Substitutions in a nanobody against a bacterial TetR-family regulator

The surface our nanobody covered was mostly helical, a stretch of a bacterial TetR-family transcriptional regulator where acidic side chains lay among arginines and hydrophobic residues. Every structure and binding effect here was a computed estimate, and none was measured.

The target sequence was: MRLRGQKTTYHHGDLRRGLMEAAMTLIDIRGRHALTMREAARRAGVSEAAPYRHFANLDELLGAVAIEGYEILIDDLEAVGSAKAVRETYLAFARDFPGRYELMFGRLGDRKSATKRKRLAAEVAELTERAGGLAALHGEASLALAGLTP

The starting nanobody was: QVQLVESGGGLVQAGGSLRLSCAASRRDFSNLRFAWFRQAPGKEREFVAKIGRGGRYTTYGDSVKGRFTISRDNAEYLVYLQMDSLKPEDTAVYYCAANERFFYLFSPDNFAYWGQGTQVTVSS

This is the structural model for those sequences.
């Protein structure tokens, strides 16, 4: 296999991880529309071609970001025990990471991740049952993010 | 203010093991996410491992995967790095880092709190 791209100050031995970090940061700051493969490469400090070694297209990168978001949210929810703490943890995630939150619960074209995303969402639903359930919390978070709650 | 203190570093022969500990001085330990970084002389600080609040979410740097294990004890306010099958290339100062937020924890810039570091030296 022929390697392409240049060495960078970023840890080149884990380019996939670097691209994920760049994507997640960009999405939360400027929304998913600001993310392109070119911009991810630029922020990771690699050539424009290098991301394609890890992600066939932008949809695959977005799918991977969504999965990572679910795994982090699940880990946070598992760390707390009361219904109040579960609710507060869920809403804080959405407030603090609005771009990745909207990505996680929005439409994604990436079929490769679809089954895993559905399974992880079901796990979130289970962890939020004591706090009113996923649908209620998602509705509350979505209205708040849209500026539509008092 | 969170203070982090690393311990457990030392000199060990190649193939040996060490366990590093990171003690947090605040009662907010359960709200923190932790990582280990390391820095060899003349090199940039390298991500080693990270762990989420619940202890389930863990990620490792490629160079240590399969050999190192990160864990946490929320009752004792301790984070551990078990280092097995040590190589001379693992020689570095190891740093415990922490953050209160959900940020993706690969870059040192994403961590608000840092320990002073503990030296690990692996002789051939």
């Amino acid at each position: 296999m022929r390697l392409r791209g240049q060495k960078t100050t970023y840890h080149h031995g884990d380019l996939r991880r670097g691209l994920m970090e760049a994507a997640m940061t960009l999405i939360d700051i400027r929304g998913r529309h600001a993310l392109t493969m070119r911009e991810a490469a630029r922020r990771a400090g690699v050539s424009e071609a290098a991301p394609y070694r890890h992600f066939a297209n932008l949809d695959e990168l977005l799918g991977a970001v969504a999965i990572e978001g679910y795994e982090i949210l699940i880990d946070d929810l598992e760390a707390v025990g009361s219904a109040k703490a579960v609710r507060e943890t869920y809403l804080a995630f959405a407030r603090d990471f609005p771009g990745r939150y909207e990505l996680m619960f929005g439409r994604l074209g990436d079929r490769k991740s679809a089954t895993k995303r559905k399974r992880l969402a079901a796990e979130v639903a289970e962890l939020t049952e004591r706090a009113g359930g996923l649908a209620a919390l998602h509705g509350e978070a979505s209205l708040a993010l849209a500026g539509l709650t008092p | 203010q969170v203070q982090l203190v690393e311990s457990g570093g030392g000199l060990v022969q190649a193939g040996g093991s060490l366990r590093l500990s990171c003690a947090a001085s605040r009662r907010d330990f359960s709200n923190l996410r932790f990582a280990w970084f390391r820095q060899a002389p003349g090199k940039e600080r390298e991500f080693v491992a990270k762990i989420g609040r619940g202890g389930r979410y863990t990620t490792y740097g490629d160079s240590v995967k399969g050999r190192f294990t990160i864990s946490r004890d929320n009752a004792e306010y301790l984070v551990y790095l078990q280092m097995d099958s040590l190589k001379p290339e693992d020689t570095a100062v190891y740093y415990c880092a922490a953050n209160e937020r959900f940020f993706y924890l690969f870059s040192p810039d994403n961590f608000a709190y840092w320990g002073q570091g503990t030296q690990v030296t692996v002789s051939s």

Numbering ran sequentially along each chain, without an antibody scheme. Of the nanobody's binding loops, CDR1 reached target Asp76, CDR2 lay along the helix bearing target Asp75, and CDR3 stretched between target Glu21 and Phe97. In each round, a script made substitutions in the best nanobody so far, which I'll call the incumbent.

Round one tried G54R+Y57K in CDR2. Both original residues made backbone hydrogen bonds with target Asp75, and Tyr57 also hydrogen-bonded to target Glu68 while lying across Glu71 and Ile72. Checked in silico, the pair looked like a major downgrade. The variant could not be placed reliably, so crowding at 54 and loss of the ring at 57 were only possible explanations.

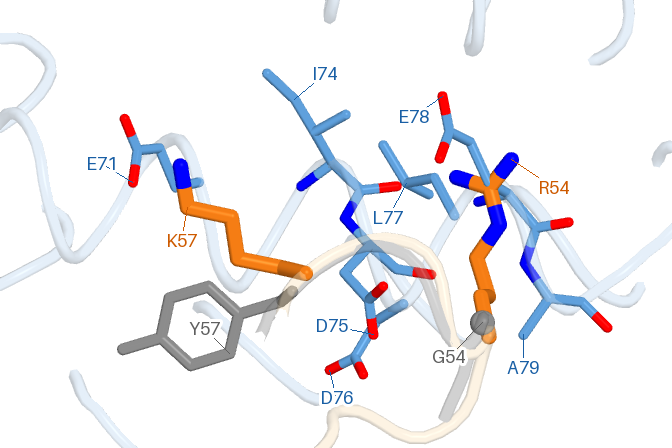
G54R+Y57K overlaid on the earlier pose near target Glu71, Asp75 and Glu78, with old side chains gray, new ones orange and target residues blue. The close-ups each come from a single predicted structure, whose polar contacts are dashed; some don't hold up in repeat predictions, and the text doesn't count them.

Round two was Y57L+F102L, replacing that tyrosine and a CDR3 phenylalanine that grazed target Arg100. Against the target, this made for a worse predicted binder. Leu57 stayed against the helix but lost target Glu68, while Leu102 met target Ile72 and Phe97. The pose shifted and CDR3 lost hydrogen bonds to target Glu21, which may have added to the cost.

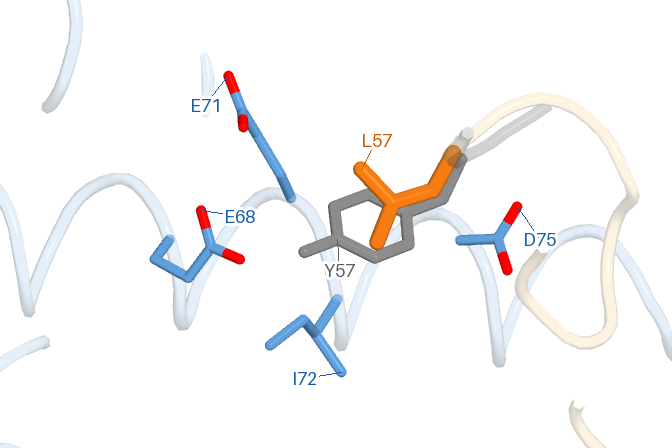
Y57L beside target Glu68, Glu71, Ile72 and Asp75.

Round three, Y57T+Y104G, changed the same helix-covering tyrosine along with CDR3's Tyr104, which brushed target Glu21. Compared with the incumbent, the variant ranked far lower for predicted binding. No dependable pose emerged, and I couldn't divide the blame between the two lost rings.

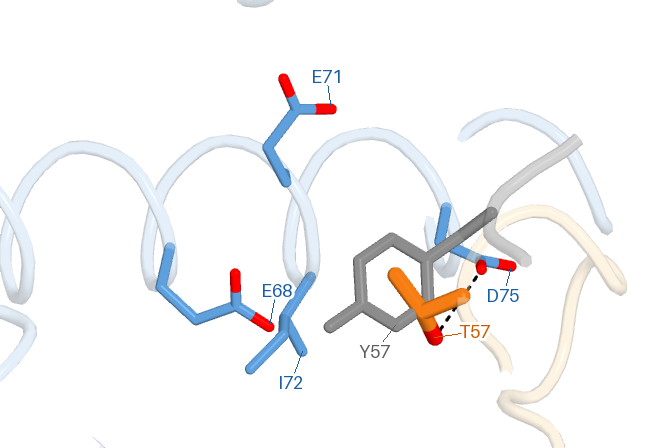
Y57T with target Glu68, Glu71, Ile72 and Asp75.

Round four brought G55M+Y104L, at positions that only skimmed target Asp75 and Glu21, respectively. Modelled target engagement was reduced relative to the incumbent. Met55 added little contact, Leu104 settled against target Met24 and Ile72, and binder Arg56 gained a salt bridge to target Glu71. Binder Asn110 lost its hydrogen bond to target Glu21, but these mixed changes offered no clear explanation.

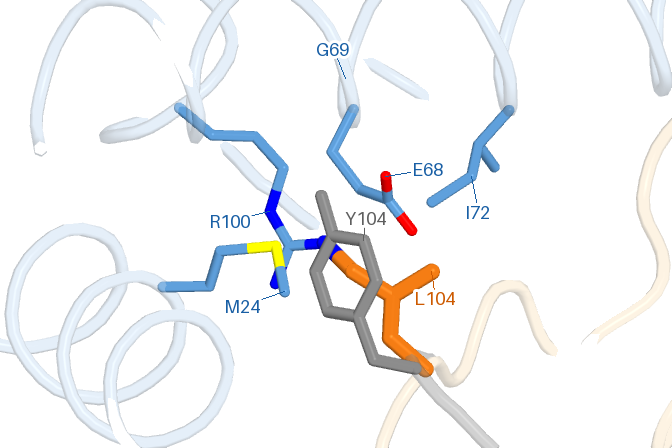
Y104L among target Met24, Glu68, Ile72 and Arg100.

Round five tested R56Y+F102L. CDR2's Arg56 formed salt bridges with target Glu78 and Glu123, while Phe102 just reached target Arg100. With these substitutions, predicted binding appeared greatly diminished, and the pose was uncertain. Since a variant carrying F102L had kept a pose in round two, I suspected the loss of a positive charge facing those carboxylates.

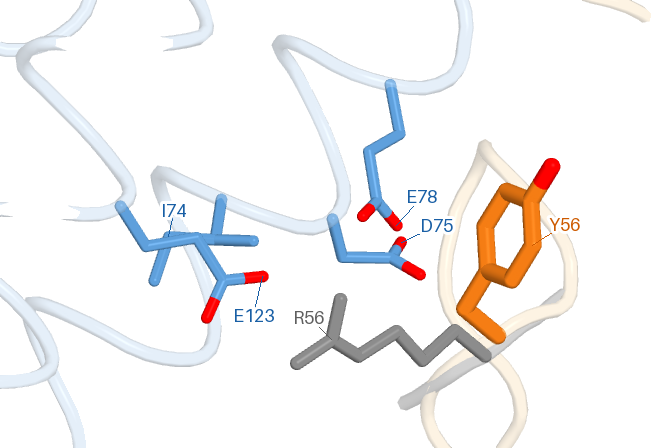
R56Y overlaid on the earlier pose near target Asp75, Glu78 and Glu123.

Let's talk about round six, G54A+F102S. Gly54 offered target Asp75 only a backbone hydrogen bond, and Phe102 had its glancing contact with target Arg100. The pair helped predicted binding and became the incumbent. Ala54 kept the bond and nestled against target Asp75, Glu78 and Ala79, while Ser102 hydrogen-bonded to target Asp76 and touched Phe97. Either could have offset the CDR3 hydrogen bonds lost at target Glu21.

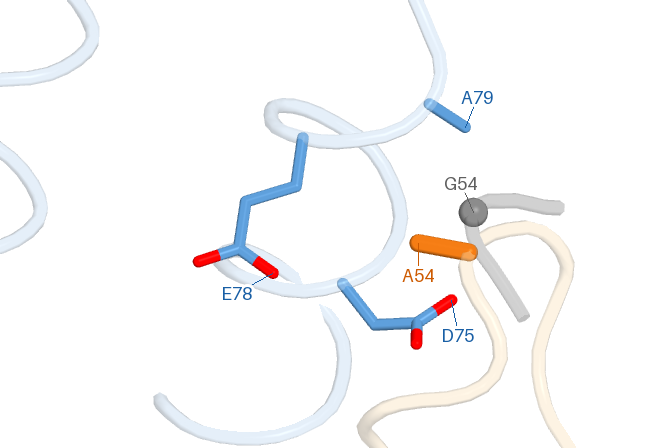
G54A beside target Asp75, Glu78 and Ala79.

Round seven, R33H+R56G, replaced two salt-bridging arginines. CDR1's Arg33 paired with target Asp76, and Arg56 now reached target Glu71, Glu78 and Glu123. In silico, this looked like a downgrade. His33 still hydrogen-bonded to target Asp76, but Gly56 retained only its backbone bond to target Asp75. Giving up so much charge pairing was the likely cost.

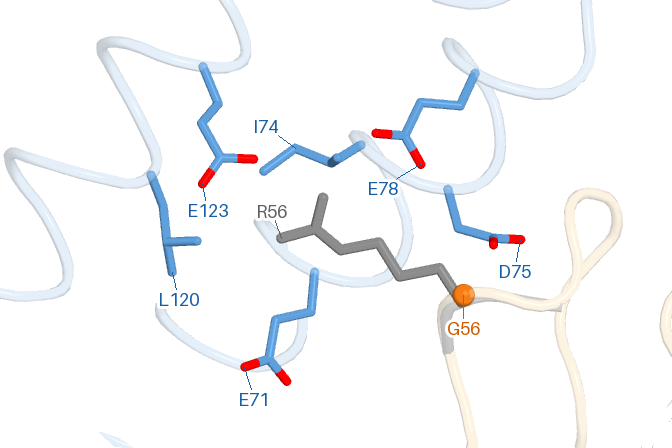
R56G with target Glu71, Asp75, Glu78 and Glu123.

Round eight tried Y104G+D109E in CDR3, where Tyr104 now rested against target Met24 and Phe97 and Asp109 had no lasting contact. This made for a better predicted binder, and both substitutions were carried forward. Gly104 made only faint contacts, and Glu109 sat near the like charge of target Glu21. However, binder Leu105 gained target Met24, and binder Ser107 hydrogen-bonded to target Glu21. Perhaps glycine's flexibility let its neighbors settle.

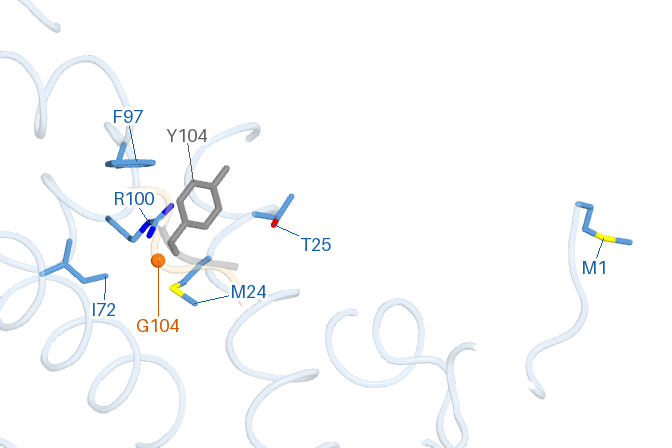
Y104G among target Met24, Ile72, Phe97 and Arg100.

Round nine was Y57T+S102N+F103Y. Tyr57 still spanned the helix, Ser102 lightly touched target Ile72, Asp76 and Phe97, and Phe103 leaned on target Phe97. Against the incumbent, the variant ranked far lower for modelled binding. Asn102 hydrogen-bonded to target Asp76 and Tyr103 preserved the old contacts, but Thr57 lost target Glu68 and Ile72. Threonine's short reach seemed the likeliest cause, although binder Leu105 also left target Met24.

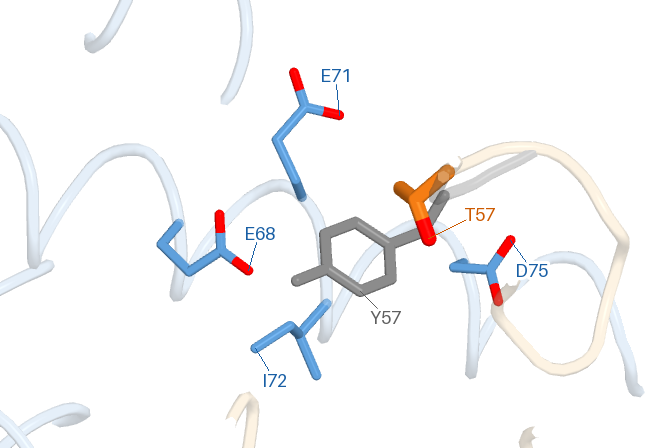
Y57T alongside target Glu68, Glu71, Ile72 and Asp75.

Round ten combined R33Y+F106T+N110Y. Arg33 had its salt bridge to target Asp76, while in CDR3 Phe106 lay against target Arg17 and Asn110 hydrogen-bonded to target Glu21. Computed engagement improved, making this the incumbent. Tyr33 both hydrogen-bonded to and pressed against target Asp76, Thr106 added a side-chain hydrogen bond to target Glu21, and Tyr110 grazed target Arg4 and Thr25. Hydroxyls suit carboxylates, which may have outweighed the contacts lost at target Arg17.

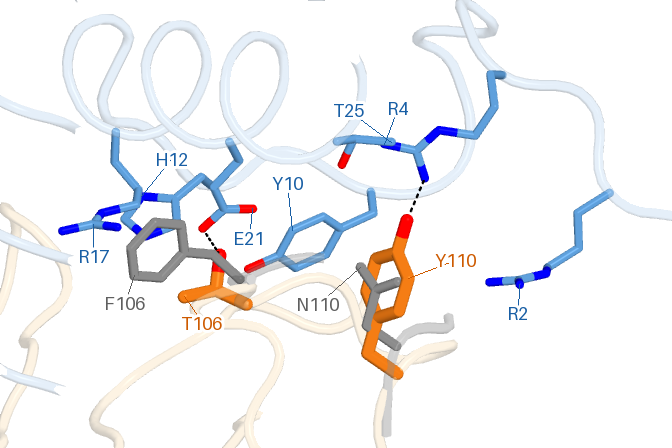
F106T+N110Y near target Arg4, Arg17, Glu21 and Thr25.

Round eleven, Y33N+G104N+T106L, replaced those hydroxyl-bearing partners of target Asp76 and Glu21, plus the glycine hovering near target Met24 and Ile72. In their presence, predicted binding appeared sharply diminished. Asn33 made no lasting contact, and Leu106 lost the side-chain bond to target Glu21. Asn104 gained contacts, including a hydrogen bond to target Arg100, as binder Phe103 lost its own. The missing hydroxyls plausibly mattered more than those gains.

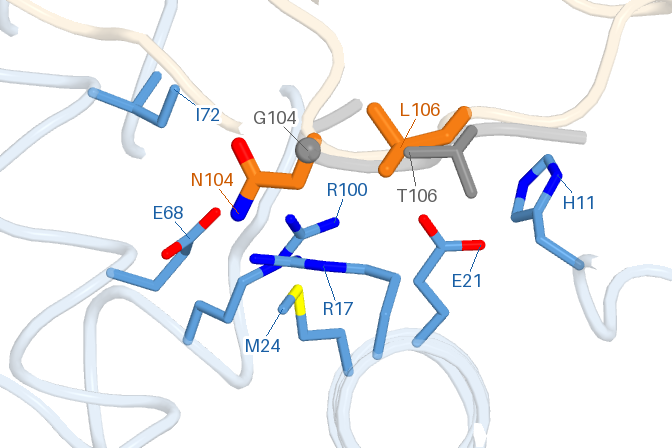
G104N+T106L among target Arg17, Glu21, Met24, Ile72 and Arg100.

Now consider round twelve, Y33K+G52K+Y57W. Tyr33 held target Asp76, CDR2's Gly52 skimmed target Asp75, and Tyr57 covered target Glu68, Ile72 and Asp75. The combination badly hurt predicted binding and left no trustworthy pose. The larger CDR2 side chains may not have fitted, however attractive lysine's charge was beside an acidic helix.

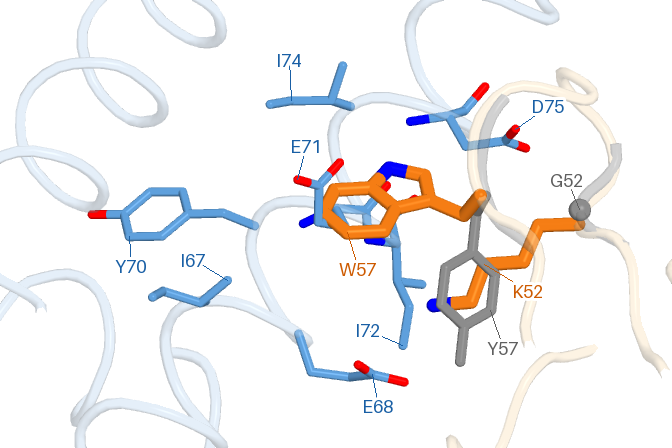
G52K+Y57W overlaid on the earlier pose near target Glu68, Ile72 and Asp75.

Round thirteen tested R56E+G104L. Arg56 bridged to target Glu71, Glu78 and Glu123, whereas Gly104 made only light contacts. Checked computationally, it looked like a severe downgrade. There was no reliable placement to inspect, but a glutamate among glutamates would be expected to repel, and leucine may also have constrained CDR3.

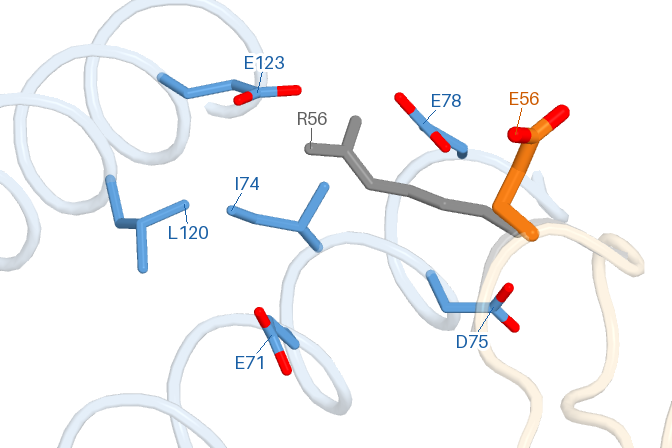
R56E with target Glu71, Asp75, Glu78 and Glu123.

Round fourteen was Y57F+P108W. Tyr57 hydrogen-bonded to target Glu68, and CDR3's Pro108 sat against target Tyr10. This made for an essentially unchanged binder in the prediction, so the incumbent stayed. Phe57 lay against target Glu71, Ile74 and Asp75, while Trp108 found no steady partner. Binder Lys50 gained a salt bridge to target Glu68 as binder Arg56 lost one to target Glu71. I inferred that the ring at 57 mattered more than its hydroxyl, though compensation was possible.

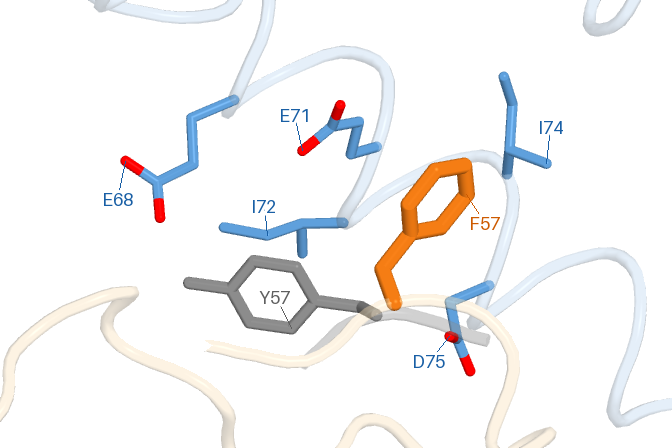
Y57F beside target Glu68, Glu71, Ile74 and Asp75.

Round fifteen, G52R+T59I, changed two CDR2 residues with slight contacts, Gly52 near target Asp75 and Thr59 near target Arg17 and Glu68. Benchmarked against the incumbent, it ranked far lower for predicted binding, and its position on the target was unresolved. As in round twelve, a long side chain at 52 may have lacked room, though neither round isolated it.

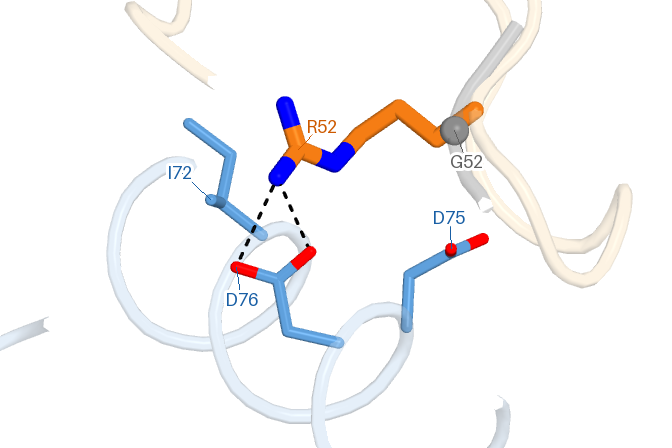
G52R near target Ile72, Asp75 and Asp76.

Round sixteen tried Y57L+Y110S, exchanging the tyrosine bonded to target Glu68 and the one brushing target Arg4 and Thr25. Modelled engagement fell below the incumbent's. Leu57 again lost target Glu68, Ser110 had no stable contact, and binder Phe103 let go of target Phe97 and Arg100. Together with round two, this suggested that leucine was an incomplete stand-in for a flat ring.

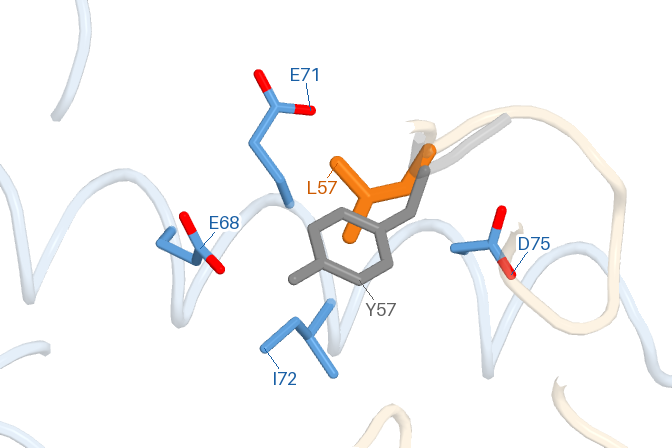
Y57L with target Glu68, Glu71, Ile72 and Asp75.

Round seventeen, A54G+G55A, moved a methyl group one position along CDR2. Both residues made backbone bonds with target Asp75, and Ala54 also fitted against target Asp75, Glu78 and Ala79. With the swap, predicted binding appeared diminished. The backbone bonds survived, but the packing at 54 vanished and Ala55 supplied none, supporting a contribution from alanine at 54.

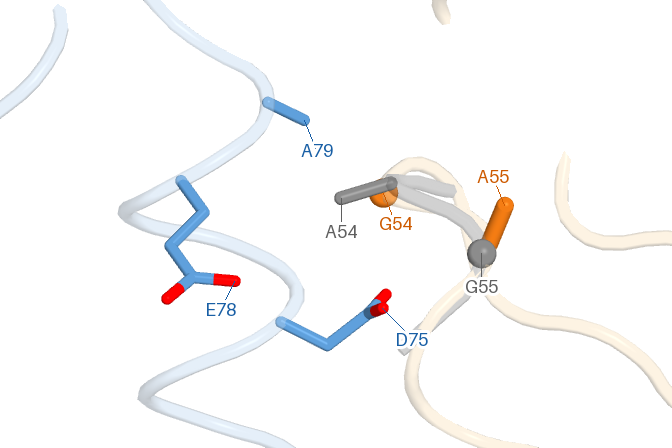
A54G+G55A beside target Asp75, Glu78 and Ala79.

Let's turn to round eighteen, R53H+R56N+T59M, all in CDR2. Arg53 touched target Ala79, Arg56 held its glutamate partners, and Thr59 grazed target Arg17 and Glu68. The set hurt predicted binding. His53 hydrogen-bonded to target Asp76, Asn56 did so to target Glu78, and Met59 rested against target Arg17. These contacts probably could not repay the lost salt bridges, and binder Tyr33 also lost its packing against target Asp76.

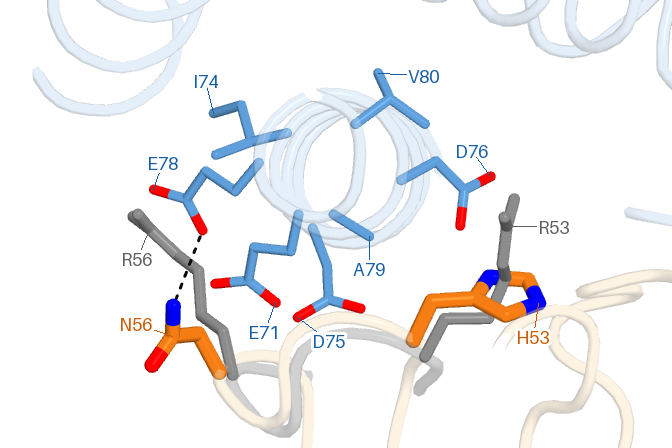
R53H+R56N among target Glu71, Asp75, Asp76, Glu78 and Ala79.

The best design overall was therefore the incumbent from round ten, carrying R33Y+G54A+F102S+Y104G+F106T+D109E+N110Y. It ranked far above the start for predicted binding, with a confidently modelled interface.

Its sequence was: QVQLVESGGGLVQAGGSLRLSCAASRRDFSNLYFAWFRQAPGKEREFVAKIGRAGRYTTYGDSVKGRFTISRDNAEYLVYLQMDSLKPEDTAVYYCAANERSFGLTSPEYFAYWGQGTQVTVSS

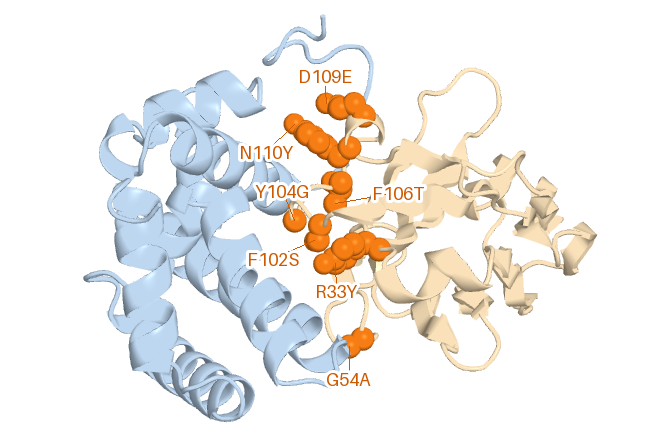
The final complex, with the target pale blue, the binder pale orange and side chains differing from the start as orange spheres.

So what did this target want? The predictions favored a CDR2 whose residues 53 to 57 gathered around target Asp75 through backbone hydrogen bonds. Within that loop they favored a small alanine at 54, arginine at 56 facing target Glu71, Glu78 and Glu123, and tyrosine, or perhaps phenylalanine, at 57 along the helix.

Elsewhere on the binder, they favored hydroxyl donors, with Tyr33 meeting target Asp76 and Thr106 meeting target Glu21. A flexible Gly104 sat between hydrophobic Phe103 and Leu105, which covered target Phe97 and Met24. In the final model, binder Phe37, Phe47 and Pro108 also surrounded target Tyr10, and binder Glu109 paired with target Arg4.

The predictions went against variants with long side chains at binder positions 52 or 54, without the positive charge at 56, with lysine, leucine, threonine or tryptophan at 57, or with leucine or asparagine at 104. Even on this acidic surface, every variant that introduced a lysine or arginine fared far worse. Because substitutions always came in groups, each of these preferences remained an inference.